Student: The target is an SH3 domain-containing protein from Streptosporangiales, possibly just one domain of it: MAVEDTAQRAVRFDFRVPGVRIFARPDGGPTRQGLGYPGQGFEVDNFAAGAPYTCDWEHGRNVATGVVGWVPSCNTVA
The starting binder is a nanobody, numbered sequentially: EVQLQESGGGLVQAGGSLRLSCAASGSTISNYRMGWYRQAPGKQREVVAVISSSGQAVYVDSVKGRFTISRDNAKNTVYLQMNSLKPEDTAVYYCNVPGAPGGIGGEWGKGTLVTVSS

This is the structural model for those sequences.
């Protein structure tokens, strides 16, 4: 029996630099949910468009701390 | 330097399917995450799907269950299988490296136009 699974739930990335800000909204507004550090992991499950000529936004969870929010794609690495 | 070339676009009726290809040359992409993006007329370019170097994939909600991103590292190529196409999927589709900090990728190609008629 073959099952084709075309849906994916999340992909594990990581924070590129120490102290990456994790925001409540995908626009970099004043509300910061917390921080991310290399080695903690950022499990990404969705995206939003960034402003023109800027990085897109990744929605996810800091695996080490449980903080959920939006991070620019420029601040994560595979 | 790496060059990315998109292909496989065309005109298709709603409900139809297309398979896009992103062929990389100049450097191996097997160690990089890769993404498909699209830009409709008058709109910002947006993320569609991202595939990790290990083959795990994540999608925007609007395409989940309809689109499948995959990669063939031996061919240095990334694919986007688009099923159950809708007129709102009409856009120029691009591939690139998400968040590239000055490494592979970073330059946008010409893209491949997908037109979905009702």
How does it sit?

Tutor: The structures and binding effects here are all computed, not measured. Binder Arg33, in CDR1, lies against target Phe13, Val77 and Ala78, forms a salt bridge with Glu58, and hydrogen-bonds to Ser73 and Thr76. Binder valines 47, 50, 58 and 60 gather around target Phe47, while framework Asp61 hydrogen-bonds to target Asn46.

Student: Take p.Arg33Asn, which replaces that well-connected arginine. Beneficial, detrimental or neutral?

Tutor: Predicted detrimental, with no reliable pose. Asparagine is probably too short for those partners, and it has no charge to offer target Glu58.

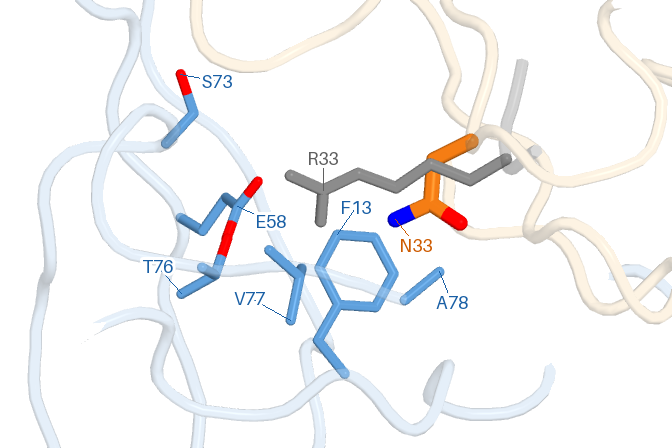
The p.Arg33Asn site near target Phe13, Glu58 and Thr76, with the old side chain gray, the new one orange and target residues blue. These views use one predicted model apiece and draw its polar contacts as dashes; the discussion ignores those that don't recur across predictions.

Student: Does p.Arg33Tyr/p.Val58Ile bind better? Besides Arg33, it changes a CDR2 valine touching target Val11, Asp45 and Phe47.

Tutor: No, it is predicted to bind worse, and its placement is uncertain. Losing the salt bridge may matter, but the changes can't be separated.

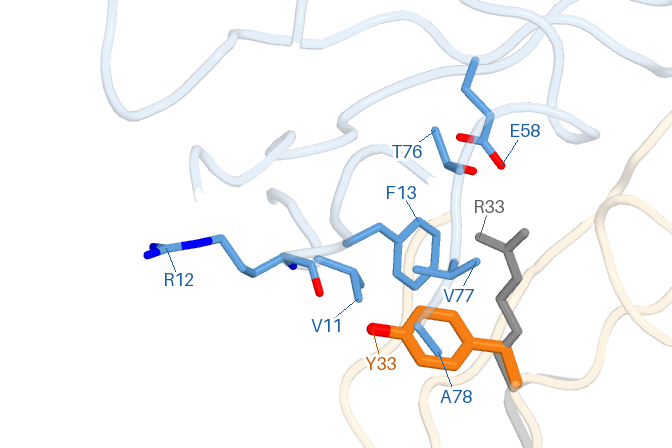
The p.Arg33Tyr change, overlaid on the parent pose near target Phe13 and Glu58.

Student: Ser52, in CDR2, only grazes target Val11 and Phe13. Is p.Ser52Thr worth synthesizing for tighter binding?

Tutor: Likely yes: the predicted gain is large, so it becomes the parent sequence. Thr52 rests against target Phe13 and Ala78, its added methyl plausibly filling a nonpolar gap. Binder Arg33 leaves Phe13, while binder Tyr37 picks up target Asp56.

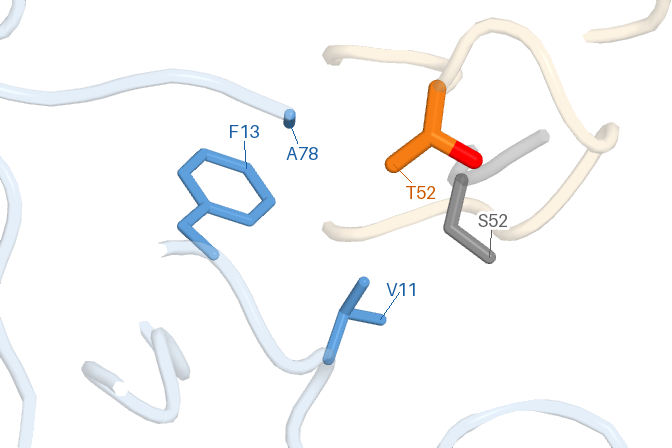
The p.Ser52Thr change beside target Val11, Phe13 and Ala78.

Student: Ser53 skims target Ala78, and CDR3's Gly99 has a backbone hydrogen bond to target Ser73. Is p.Ser53Leu/p.Gly99Asn a gain, loss or wash?

Tutor: A predicted loss. Leu53 bonds backbone to backbone with target Ala78, and Asn99's backbone bonds to target Thr54 instead of Ser73. Binder Asp61 stops packing against target Asn46. These exchanges don't clearly explain the result.

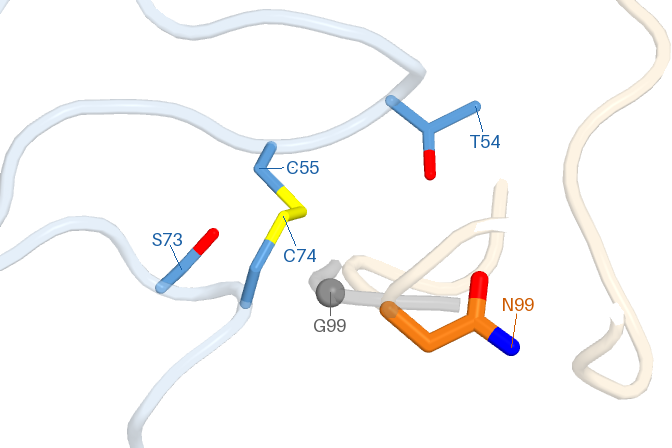
The p.Gly99Asn change near target Thr54 and Ser73.

Student: I need something at least as good as the parent sequence. Does p.Gly99Leu/p.Pro101Phe qualify? Gly99 has that Ser73 bond; Pro101 has no stable contact.

Tutor: No, it is predicted to fall far short, without a dependable pose. Swapping glycine and proline for bulky residues may reshape CDR3.

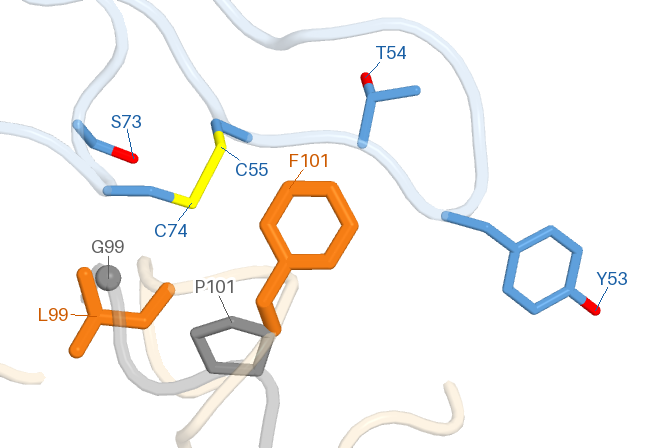
The p.Gly99Leu/p.Pro101Phe changes near target Tyr53, Thr54 and Ser73.

Student: Does p.Val50Ala/p.Gly99Gln compromise binding? Val50 leans on target Phe47, and Gly99 bonds to target Ser73.

Tutor: Yes, severely in the prediction, and no clear pose emerges. Alanine would cover less of Phe47, and position 99 may have little room for a side chain.

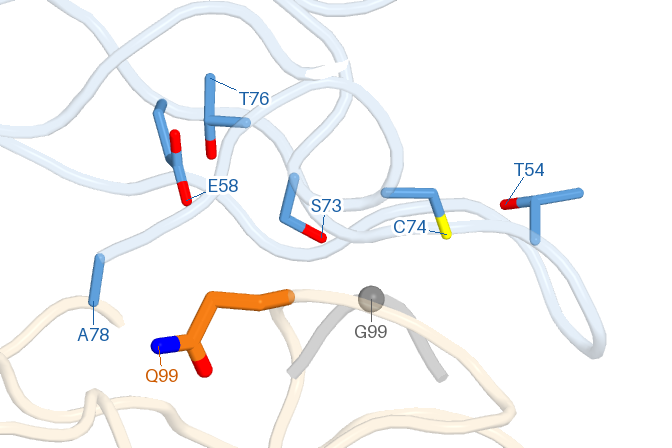
The p.Gly99Gln change near target Ser73, Cys74 and Thr76.

Student: How would you label p.Ile29Phe/p.Pro98Tyr? Ile29, in CDR1, holds no steady contact; Pro98, in CDR3, brushes target Asp56 and Ser73.

Tutor: Predicted beneficial, and it is the new parent sequence. The pose shifts, and Tyr98 nestles against target Phe47, Asp56, Glu58 and Ser73, hydrogen-bonding to Glu58. Binder Arg33 regains target Phe13, while Tyr37 loses target Asp56. A ring with a polar tip seems suited to this mixed surface. Phe29 makes no lasting contact, though an indirect contribution remains possible.

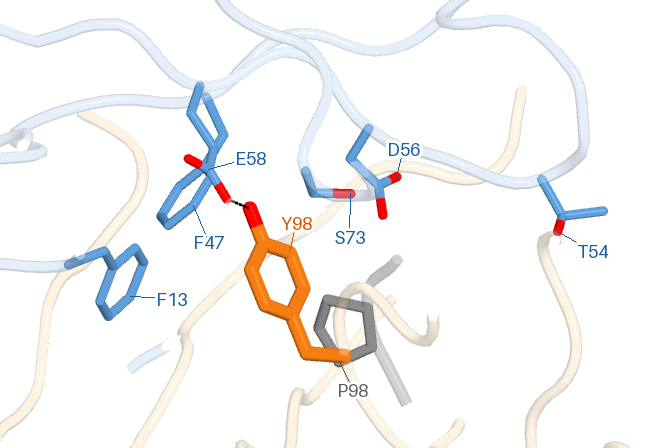
The p.Pro98Tyr change among target Phe47, Asp56, Glu58 and Ser73.

Student: Is binding better with p.Arg33Phe/p.Tyr98Leu/p.Gly103Leu? Arg33 and Tyr98 both engage target Glu58; Gly103 skirts target Tyr53, Thr54 and Cys74.

Tutor: No, it is predicted to be much worse, with no trustworthy pose. Nonpolar replacements probably leave that carboxylate without partners.

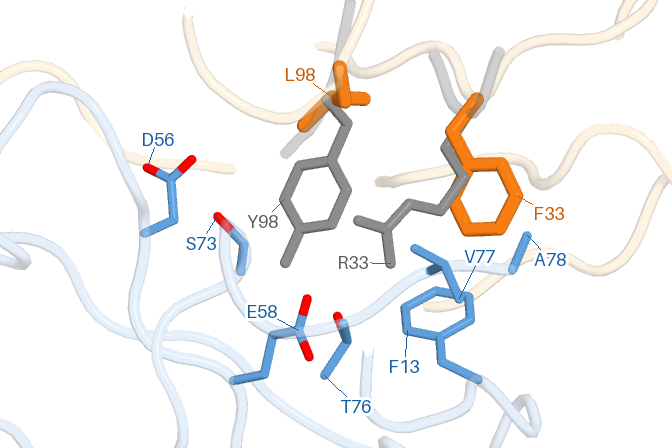
The p.Arg33Phe/p.Tyr98Leu changes, overlaid on the parent pose near target Phe13 and Glu58.

Student: Is p.Val50Thr/p.Val58Met/p.Tyr59Arg worth making? Both valines touch target Phe47, and Tyr59 rests on target Ala7.

Tutor: No, it is expected to bind far worse, and the pose is unresolved. Added polarity and a longer side chain may disturb the valine cluster, but no single change can be blamed.

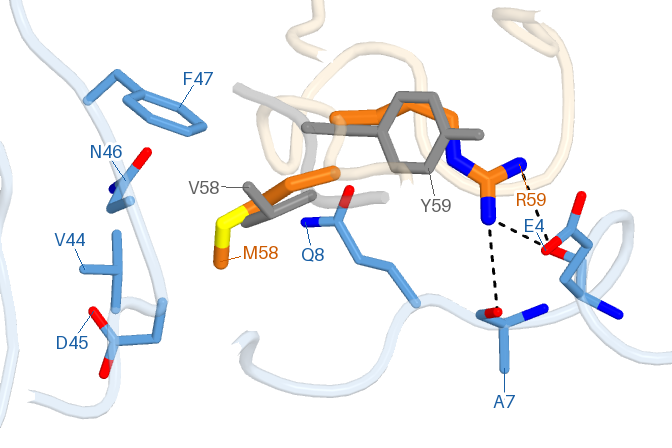
The p.Val58Met/p.Tyr59Arg changes near target Ala7, Val44 and Phe47.

Student: A quick check on p.Tyr59Ser/p.Tyr98Ser, replacing the rings at target Ala7 and at target Phe47 and Glu58: gain, loss or wash?

Tutor: A large predicted loss. Ser59 just brushes target Gln8 and Asp45, and Ser98 has no steady partner. Serine keeps a hydroxyl but presumably lacks the reach and packing surface.

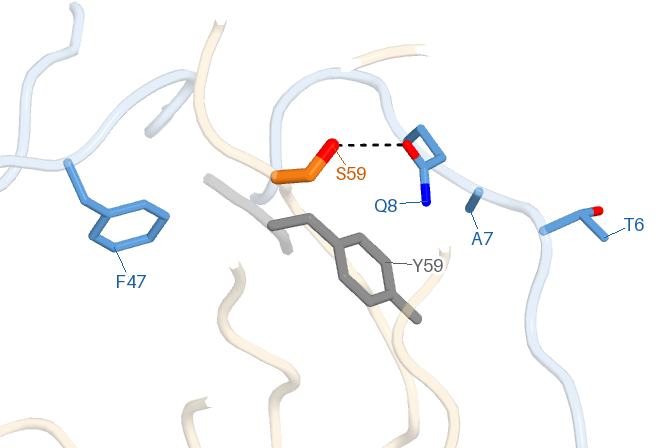
The p.Tyr59Ser change near target Ala7 and Gln8.

Student: Does p.Arg33Tyr/p.Tyr98Phe at least match the parent sequence? It alters both residues bonded to target Glu58.

Tutor: No, it is predicted to fall short, in a different pose. Tyr33 now meets target Phe47 and hydrogen-bonds to Glu58, while Phe98 moves to target Val11, Val44 and Asp45. The original polar groups may help set the orientation.

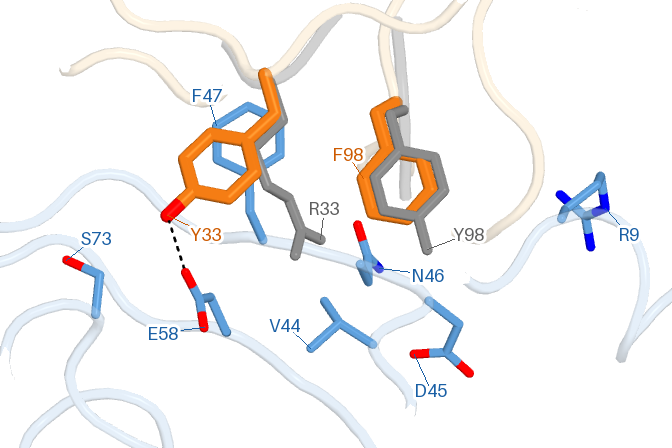
The p.Arg33Tyr/p.Tyr98Phe changes near target Asp45, Phe47 and Glu58, with the old binder overlaid on the new pose.

Student: Does p.Val58Ala/p.Tyr98Gly hurt binding? Both residues contact target Phe47, and Val58 also touches target Val11, Val44 and Asp45.

Tutor: Yes, the predicted damage is large, and the binder has no settled placement. Trimming both probably uncovers much of Phe47.

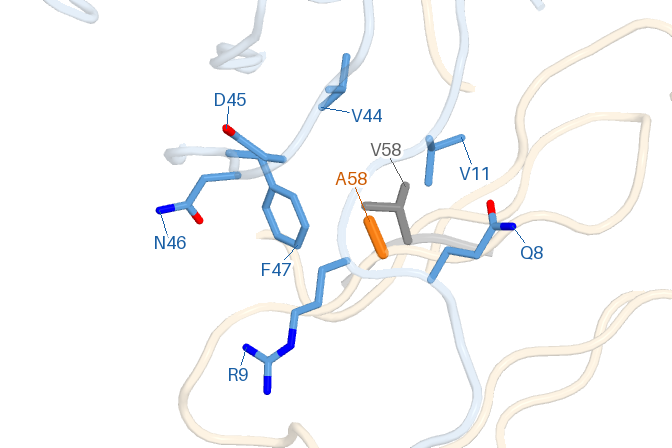
The p.Val58Ala change near target Val11, Val44 and Phe47.

Student: Which label fits p.Thr52Leu/p.Gly99Tyr? Thr52 sits on target Phe13; Gly99 now lightly touches target Ser73, Cys74 and Thr76.

Tutor: Strongly detrimental in the prediction, with no convincing pose. Either larger residue could crowd a site that suits a small one.

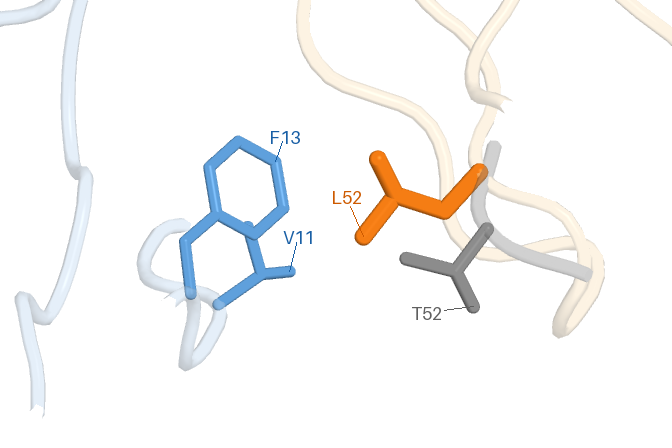
The p.Thr52Leu change beside target Val11 and Phe13.

Student: Does p.Gly103Ser improve binding? That CDR3 glycine makes only glancing contact with target Tyr53, Thr54 and Cys74.

Tutor: No, predicted binding is far worse. Ser103 finds no stable partner, the pose shifts, and binder Asp61 and Lys64 lose backbone hydrogen bonds involving target Asn46 and Asp45. Local contacts hardly explain this; perhaps the loop needs a bend that glycine allows.

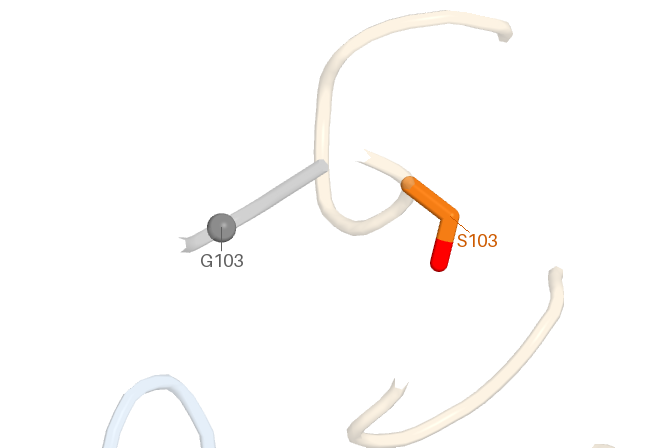
The p.Gly103Ser change, with the old binder overlaid on the new pose and no target residue close enough to draw.

Student: Is p.Tyr98Gly alone worth synthesizing? It removes the side chain touching target Phe47, Asp56, Glu58 and Ser73.

Tutor: No, it probably binds far worse, and no firm pose is predicted. This isolates position 98: the ring and its hydrogen bond likely anchor CDR3, though glycine may also loosen the loop.

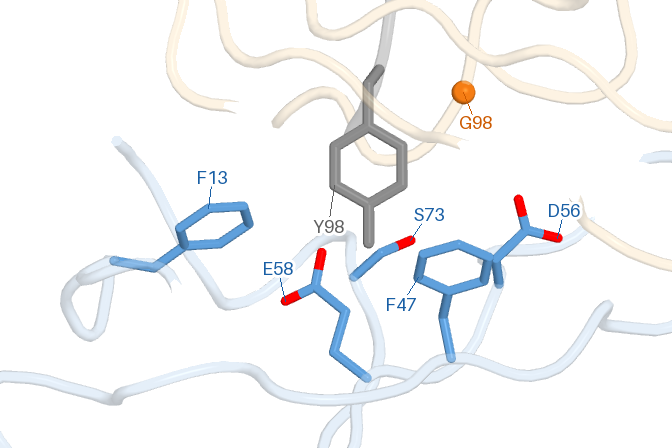
The p.Tyr98Gly change near target Phe47, Asp56 and Glu58.

Student: In CDR2, Gln56 lies on target Val11, Ala57 grazes target Arg9 and Val11, and Tyr59 touches target Ala7. Gain, loss or wash for p.Gln56Arg/p.Ala57Phe/p.Tyr59Phe?

Tutor: A predicted gain, making it the parent sequence. Phe57 lies against target Ala7 and Gln8, with a backbone hydrogen bond to Gln8, while Arg56 and Phe59 make only faint contacts. Binder Val58 gains target Ala10, and Lys64 bonds to target Arg9's backbone. A closer fit along this N-terminal loop may explain it, but the three changes share the credit.

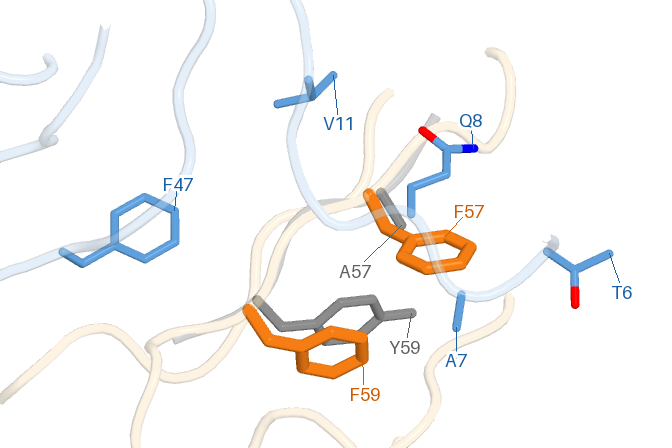
The p.Ala57Phe/p.Tyr59Phe changes near target Ala7, Gln8 and Phe47.

Student: Does p.Tyr98Gln/p.Pro101Thr/p.Gly103Arg clear the bar of the parent sequence? Tyr98 holds target Phe47, Ser73 and Glu58; the other two skim target Cys74.

Tutor: No, it is predicted to miss by a wide margin, with an uncertain pose. Glutamine can hydrogen-bond but lacks a ring, and the other changes may distort the loop.

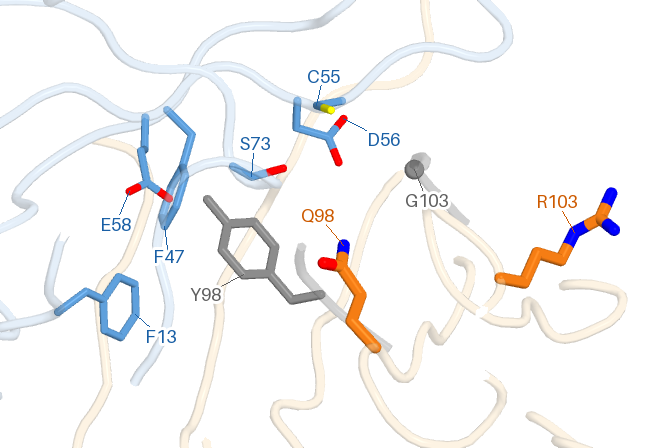
The p.Tyr98Gln/p.Gly103Arg changes, overlaid on the parent pose near target Phe47, Cys55 and Glu58.

Student: Does p.Gly55Asp/p.Val58Pro/p.Tyr98Arg compromise binding? Gly55 has no steady contact, whereas Val58 and Tyr98 both touch target Phe47.

Tutor: Yes, heavily in the prediction, and no pose stands out. Proline may disrupt the CDR2 backbone, and arginine, despite complementing target Glu58, may not replace the ring's packing.

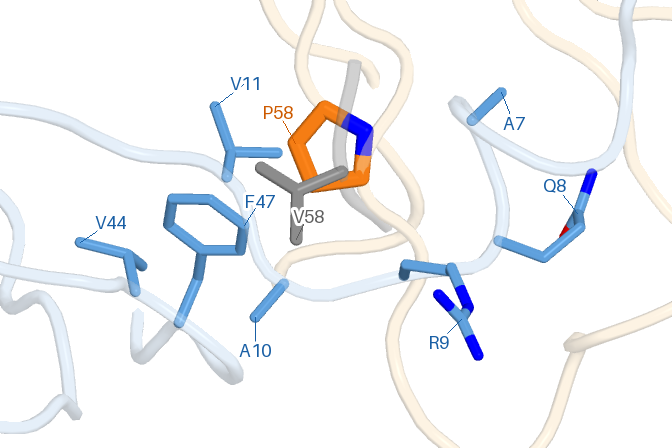
The p.Val58Pro change near target Ala10, Val11 and Phe47.

Student: Which design is best overall?

Tutor: The one carrying p.Ile29Phe/p.Ser52Thr/p.Gln56Arg/p.Ala57Phe/p.Tyr59Phe/p.Pro98Tyr, predicted to bind far better than the start, with a confidently modelled interface: EVQLQESGGGLVQAGGSLRLSCAASGSTFSNYRMGWYRQAPGKQREVVAVITSSGRFVFVDSVKGRFTISRDNAKNTVYLQMNSLKPEDTAVYYCNVYGAPGGIGGEWGKGTLVTVSS

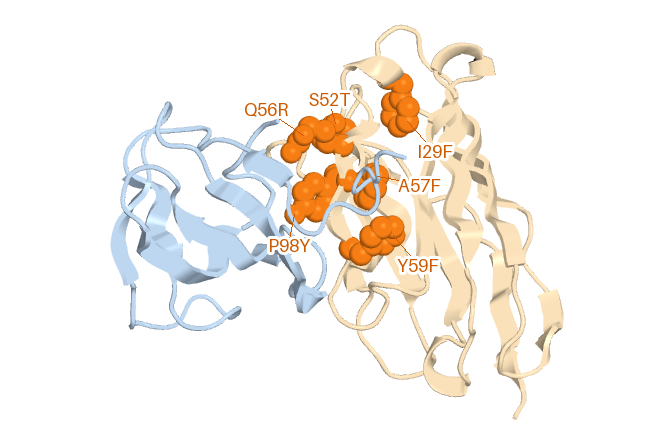
The final complex, with the target pale blue, the binder pale orange and the changed side chains as orange spheres.

Student: So what does this target want from a binder?

Tutor: The predictions favor surrounding target Phe47 with binder valines 47, 50, 58 and 60, plus Tyr98, which also hydrogen-bonds to target Glu58. They favor arginine at binder position 33, reaching target Phe13 and residues 73 and 76 to 78, although its Glu58 salt bridge is absent from the final model. Compact Thr52 suits target Phe13, Phe57 fits along target Ala7 and Gln8, and binder Asp61 and Lys64 supply hydrogen bonds to target Asn46, Arg9 and Asp45.

They disfavor replacing binder Arg33, Tyr98 or Gly103. Enlarging Gly99 or Thr52 and altering Val50 or Val58 also look risky, though that evidence comes only from combined changes.